The target is the transcription elongation factor GreB from Desulfallaceae, possibly a single domain of it. Its site combines strands, including E90 to L94 and D107 to S109, with an acidic loop around I105 and a turn at P132 and G133.

Target sequence: MQERVELTKQTYENLIAGLVQVEEVKEDLLKDFFPDEIKERNKMMQTIENYISCVSQLAQNIKISETADNKLPMVLIGSEVDLEDLDYNETTKLRIMLPGEDMDIDDASCLSPIGTSLLLKKVGEEIAVQTPGGVCRYRVNAISLPYY

Starting binder: MLSLREKIKLIGEEVFKEIFGFPVTPGIEEIFLEIVDEVLEEVKREGITDEDEIIELLTRRFLYEMNKRKRR

Backbone model:
């Protein structure tokens, strides 16, 4: 047992609200994103269900403290992730989110290859992402969760 | 009959969605079309005819733009 996760009450409530949102929208979201690709839809549903299970388990072990630093041990939907591009030795910051109307080019859907690959990753972990133009490799350097 | 630019634009729309997991939005359209035009000029200059090479060029330019946005 390394470090116990400590969050303020507000950050904990925001985490729970986000988890509830994912649970509420997952079926409609995946039908919209994979309307005719039933096998891919089901595979992504398994990924989302695993995400929900892991985050729910994390939430059960959170200590609520008014002096908490609100650090999270893994990438969640809503996180900003500092990435090192291992092919070009550059850094970038990418926001992982549910698909929406106000997304920009520095956002990634949690349903995209890069977004899906980042979910639940810890600082120091590396990912290889299949893109149409080839494999891209990244390392997670930092994880932040904006306050709401 | 689709022009070369329109073919590259259609390919780019699919590539963008596959990389980022959402379609090109109105807020992105200007930079998206600039990238399409840059790829078009490179395709003409280098005599590129292979669709896979066009996909690779588009992918690299989209990722470069993503990286540039976070260099603040």
């Amino acid at each position: 047992m390394q470090e116990r996760v400590e969050l303020t009450k507000q950050t904990y409530e925001n985490l729970i609200a986000g988890l509830v949102q994912v649970e509420e929208v997952k079926e409609d979201l995946l039908k919209d994103f994979f309307p005719d690709e039933i096998k891919e839809r089901n595979k992504m549903m398994q990924t989302i269900e695993n995400y929900i299970s892991c985050v729910s388990q994390l939430a059960q072990n959170i200590k609520i403290s008014e002096t908490a630093d609100n650090k999270l041990p893994m990438v969640l939907i809503g996180s900003e992730v500092d990435l090192e591009d291992l092919d070009y030795n550059e850094t970038t910051k990418l926001r992982i989110m549910l698909p929406g109307e106000d997304m920009d080019i520095d956002d990634a859907s949690c349903l995209s290859p890069i977004g899906t690959s980042l979910l639940l990753k810890k600082v120091g972990e590396e990912i290889a992402v299949q893109t149409p133009g080839g494999v891209c490799r990244y390392r997670v350097n930092a994880i932040s969760l904006p306050y709401y | 009959m689709l022009s070369l630019r329109e073919k590259i634009k259609l390919i780019g729309e699919e590539v963008f969605k596959e990389i980022f997991g959402f379609p090109v939005t109105p807020g992105i359209e200007e930079i998206f079309l600039e990238i399409v035009d840059e790829v078009l000029e490179e395709v003409k200059r280098e005599g590129i005819t292979d669709e896979d090479e066009i996909i690779e060029l588009l992918t690299r330019r989209f990722l470069y733009e993503m990286n540039k946005r976070k260099r603040r």

The binder is a three-helix minibinder of 72 residues. Helix 1 rests on target P132 and I105, helix 2 touches target D104, and helix 3 runs along target T92 to L94. Every structure and outcome here is computed, and nothing comes from measurement. Each round mutates the baseline, the best design so far.

Round 1. What do F62W and K70R in helix 3 do together?

Result: The pair is predicted to weaken binding. Binder F62 only grazes target I105, while K70 lies against target T92 and K93 and forms a salt bridge with D106. The mutant has no reliable pose. Both replacements are larger and may crowd the interface, but their effects cannot be separated.

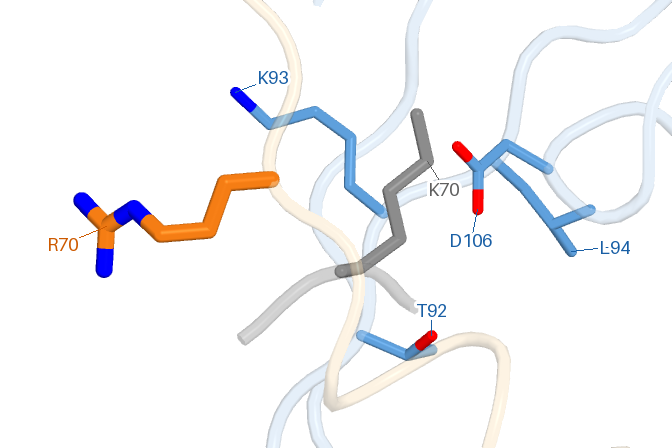
K70R beside target T92, K93, L94 and D106, with the old side chain gray, the new one orange and target residues blue. Dashes in these pictures mark polar contacts in a single prediction; some don't hold up in repeat predictions, and the text doesn't count them.

Round 2. How does E18Q in helix 1 fare?

Result: The prediction is essentially unchanged, and the baseline stays. Glutamine rests on target P132 as glutamate does, and binder N67 gains a hydrogen bond to target E90. Contact with a proline ring needs no charge, which may explain the tolerance in this design.

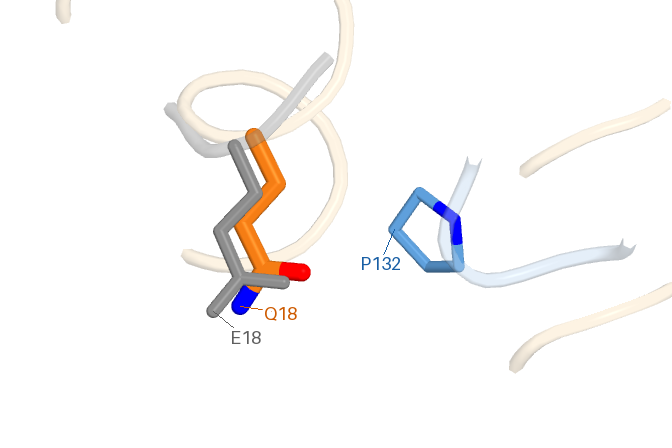
E18Q beside target P132.

Round 3. What happens with I55Y in helix 3?

Result: The mutant is a poorer predicted binder and is dropped. Isoleucine makes a nonpolar contact with target P132, whereas tyrosine leaves the complex without a dependable placement. Its long ring may not fit against this turn.

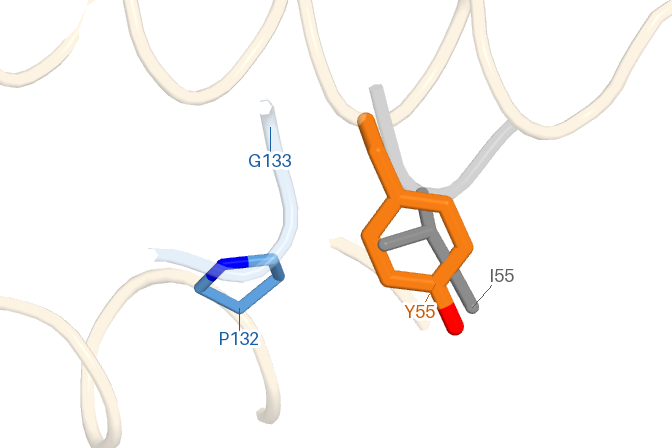
I55Y near target P132 and G133.

Round 4. Does K9V in helix 1 make a difference?

Result: The predicted effect is neutral, so the baseline stands. Neither lysine nor valine holds a lasting contact with the target, which probably explains why losing the charge matters so little.

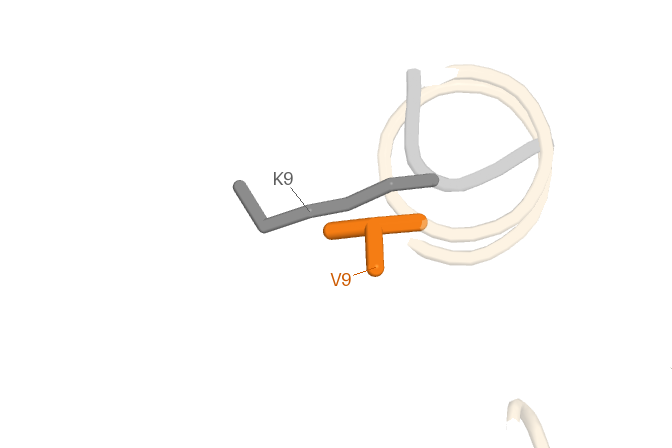
K9V, with no target residue near enough to draw.

Round 5. What follows from K17Y in helix 1 with E56Q in helix 3?

Result: This design comes out far ahead in the prediction and becomes the baseline. Binder Y17 brushes target F33, where lysine has no stable contact. Binder Q56 settles against target G133, which glutamate only skims.

The interface also reorganizes. Target I105 exchanges binder F16, F20 and E65 for I28 and I31 of helix 2, and binder Y64 gains a hydrogen bond to target D85. This new seating may matter more than the small local gains, and neither mutation can take the credit alone.

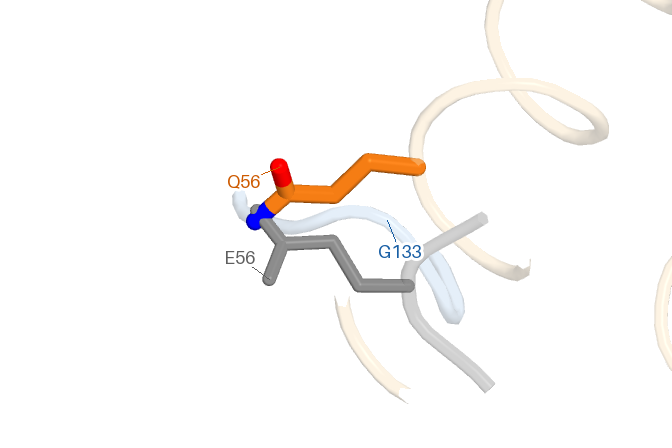
E56Q beside target G133.

Round 6. How do Y64T and N67Q in helix 3 compare with the baseline?

Result: The pair is inferior by the score and is not kept. Binder Y64 hydrogen-bonds to target D85 and Y138 and lies across E90 and T92, while the shorter threonine hardly reaches D85 and E90. Binder N67 hydrogen-bonds to target T92, but Q67 makes only glancing contacts here. Binder I19 also leaves target P132. The missing tyrosine is a plausible cause, though this round cannot isolate it.

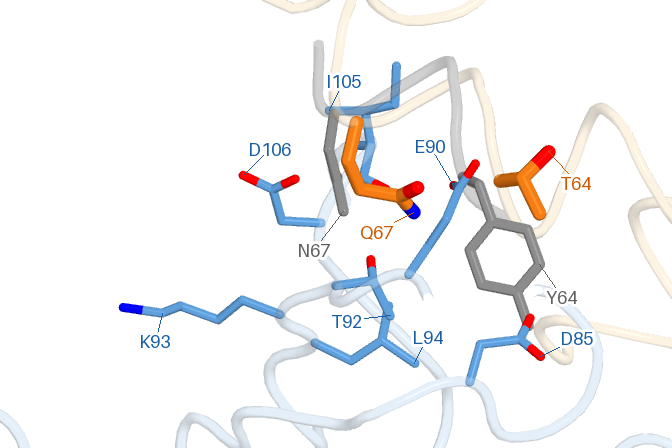
Y64T and N67Q among target D85, E90, T92, K93, L94, I105 and D106.

Round 7. What does E18Q do in the present baseline?

Result: It falls far behind in the prediction and is discarded. Binder residue 18 still touches target P132, so the local contact does not explain the loss. Elsewhere, target I105 returns from binder I28 and I31 to F16, F20 and E65, and the bond from binder Y64 to target D85 disappears. A mutation that is neutral in one background can apparently unsettle another.

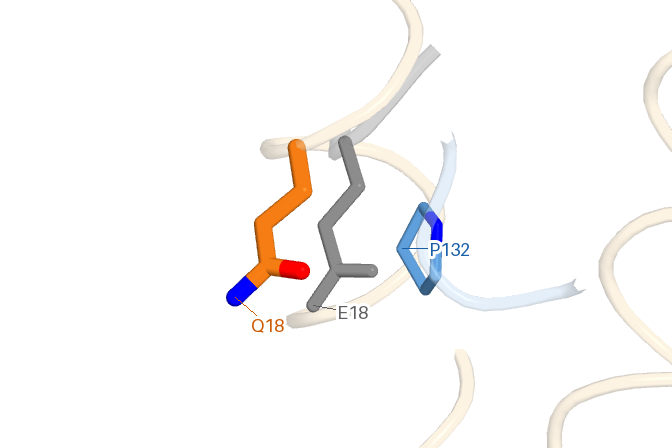
E18Q next to target P132.

Round 8. What is the effect of G27K in helix 2?

Result: It is predicted to strengthen binding and joins the baseline. Glycine offers the target no persistent contact, whereas lysine forms a salt bridge with target D102 and lies along D104. A long, positive side chain likely suits this acidic loop.

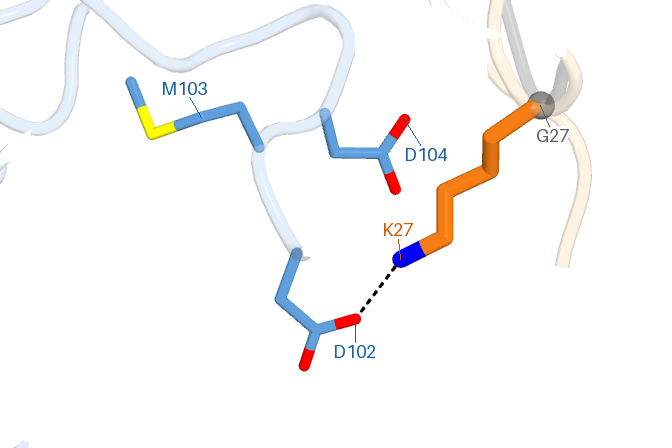
G27K beside target D102, M103 and D104.

Round 9. How does I28M in helix 2 turn out?

Result: The predicted effect is strongly negative, and isoleucine stays. Methionine still touches target D104 and I105, but binder K70 loses its salt bridge to target D106. The branched, less flexible isoleucine may position this loop better, although the contacts explain the large drop only in part.

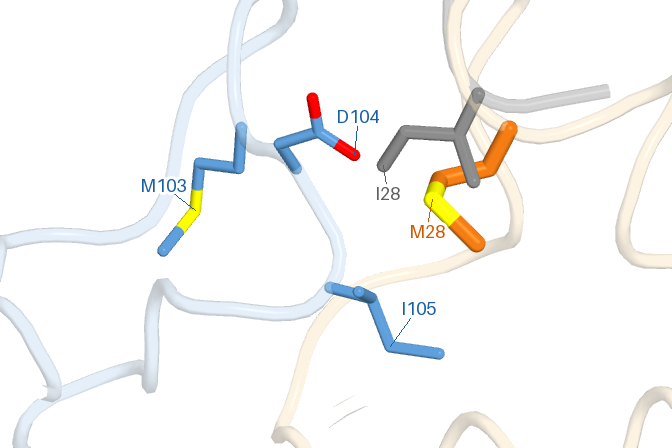
I28M beside target M103, D104 and I105.

Round 10. What comes of I31S in helix 2 with L63S in helix 3?

Result: The mutant is a much poorer predicted binder and is set aside. Binder I31 sits against target I105, and the backbone of binder L63 hydrogen-bonds to target T92. With both serines, no convincing pose emerges. Losing nonpolar bulk may undermine the interface or the binder's own fold, and either mutation could be responsible.

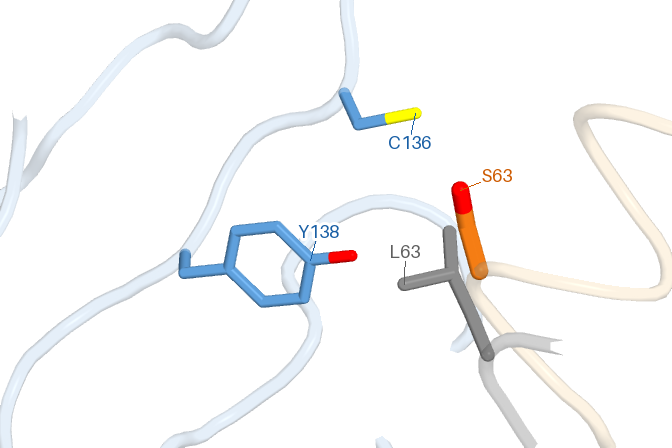
L63S near target C136 and Y138.

Round 11. What does Y64S in helix 3 do?

Result: It is far inferior by the score, so tyrosine remains. Serine keeps no regular contact with the target, giving up the hydrogen bonds to target D85 and Y138 and the packing across E90 to T92. Target I105 again slips from helix 2 back to its original partners. Both serine and threonine carry a hydroxyl, so the ring's reach and surface appear to be what they lack.

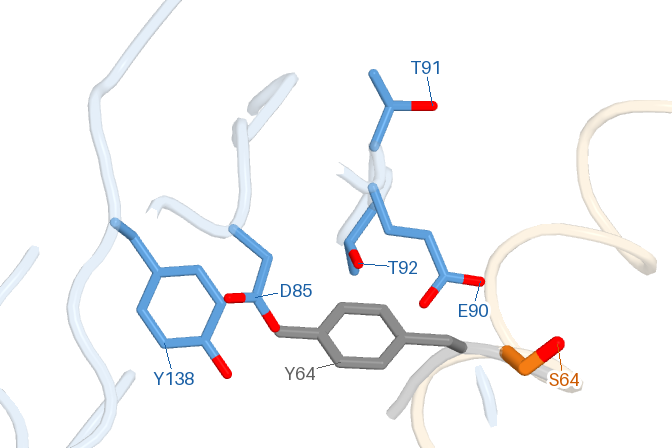
Y64S near target D85, E90, T91, T92 and Y138.

Round 12. How does E18D in helix 1 compare?

Result: The two designs are about level in the prediction, and E18 is retained. Aspartate preserves the contact with target P132. Set beside round 7, this suggests that negative charge matters more than length once Y17 and Q56 are present, though no salt bridge to the target accounts for it.

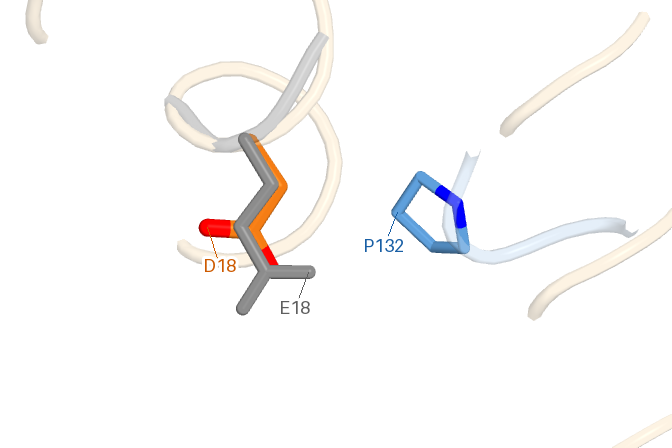
E18D beside target P132.

Round 13. What happens with Y17K in helix 1 and E38D in helix 2?

Result: The pair is predicted to weaken binding greatly and is dropped. Lysine loses the faint contact with target F33, and neither acid at binder position 38 engages the target. Binder F20 moves from target L94 and A108 to I105, which regains binder F16 and loses I31. This hints that Y17 supports the seating from round 5, but E38D may contribute to the loss.

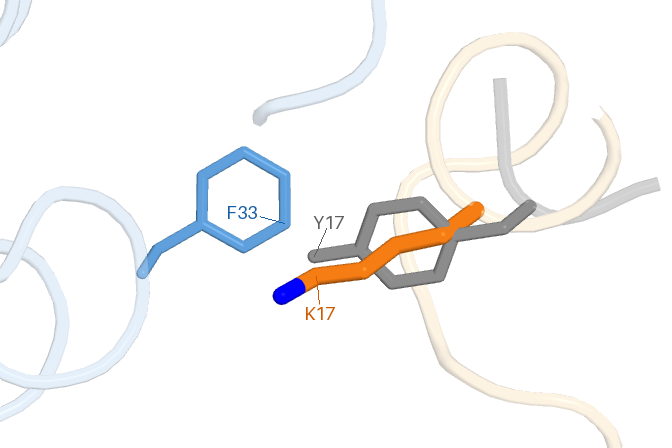
Y17K near target F33.

Round 14. How do F22L, in the loop after helix 1, and K27N in helix 2 fare?

Result: They come out far behind in the prediction, leaving the baseline as it is. Leucine keeps phenylalanine's contacts with target M103 and D107 and adds S109. Asparagine gives up lysine's contacts with target D102 and D104 and only brushes M103. The lost salt bridge is a likely cost, consistent with round 8, but the smaller leucine may also play a part.

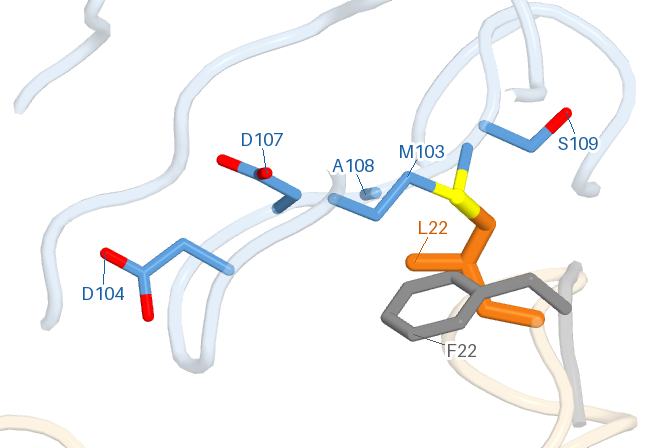
F22L beside target M103, D104, D107, A108 and S109.

Round 15. What does N67Q in helix 3 do on its own?

Result: The mutant is a better predicted binder and becomes the baseline. Glutamine keeps the hydrogen bond to target T92 and also rests on D106, probably thanks to its extra methylene. This points to Y64T as the liability in round 6, although the baseline has since gained K27.

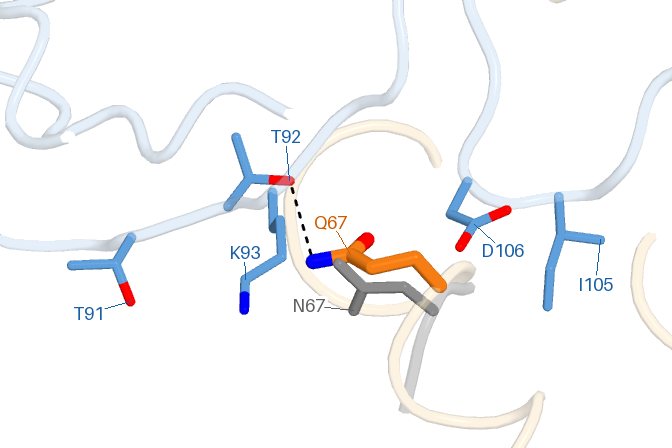
N67Q among target T91, T92, K93, I105 and D106.

Round 16. What follows from F20W in helix 1?

Result: Its predicted effect is large and negative, so phenylalanine stays. Binder F20 nestles against target L94 and A108. Tryptophan instead lies on target I105 and hydrogen-bonds to the backbone of I105 and D107, while the main-chain bond to S109 survives.

The pose shifts. Binder F16, Y17 and I19 gain contacts, but binder F22 leaves target D107, binder I31 leaves target I105, and binder K27 loses a salt bridge to target D104. The larger ring seems to displace more than its new bonds repay.

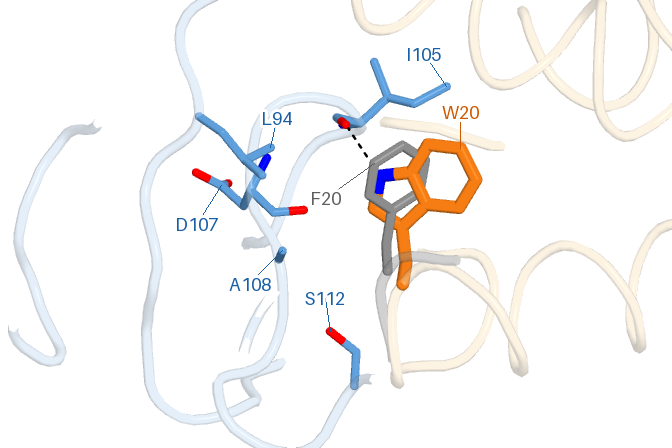
F20W among target L94, I105, D107, A108 and S112.

Round 17. How does I28K in helix 2 turn out?

Result: It is markedly inferior by the score and is not kept. Lysine still contacts target D104 and I105 and adds a hydrogen bond to the backbone of M103. Binder R60 gains a salt bridge with target E90 and binder Q67 bonds to the backbone of target K93, while binder K27 stops packing against target D104. These contacts do not readily explain the drop. As with methionine, a flexible chain may be a poor substitute for branched isoleucine.

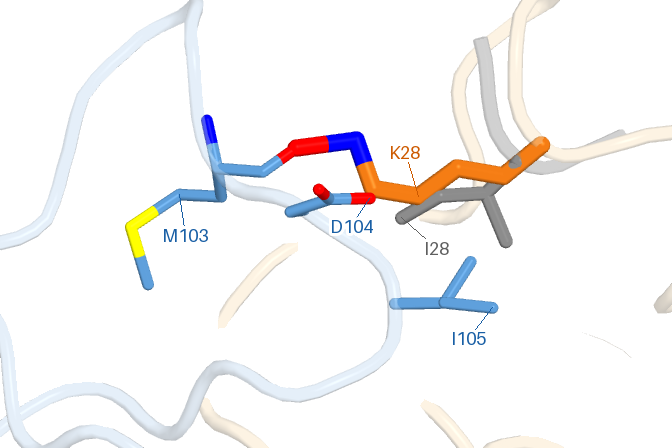
I28K beside target M103, D104 and I105.

The best design is the one from round 15, carrying K17Y, G27K, E56Q and N67Q. It comes out far ahead of the start in the prediction, with a confidently modelled interface.

Final binder: MLSLREKIKLIGEEVFYEIFGFPVTPKIEEIFLEIVDEVLEEVKREGITDEDEIIQLLTRRFLYEMQKRKRR

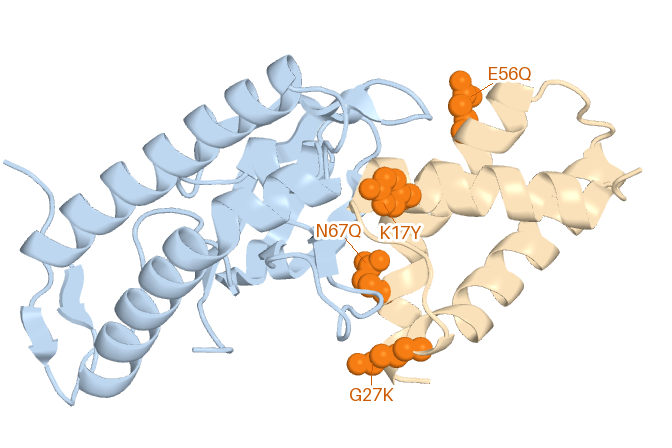
The final complex, with the target pale blue, the binder pale orange and side chains that differ from the start as orange spheres.

For this target, the predictions favor nonpolar side chains of the right shape: binder I28 and I31 against target I105, binder F20 against target L94 and A108, and binder I55 with V15 and I19 around target P132. They favor positive charge along the acidic loop, where binder K27 and K70 pair with target D102, D104 and D106. On the strands, they favor binder Y64 reaching target D85 and Y138, and binder Q67 spanning target T92 and D106. Binder Y17 and Q56 are best kept together, with an acidic residue at 18.

The predictions disfavor larger rings at binder positions 20 and 55, methionine or lysine at 28, and a small polar residue at 64. The evidence at 22, 31, 62, 63 and 70 is less certain, because those mutations come only in pairs. New hydrogen bonds are no guarantee of a predicted gain, and mutations that draw helix 2 away from target I105 are best avoided.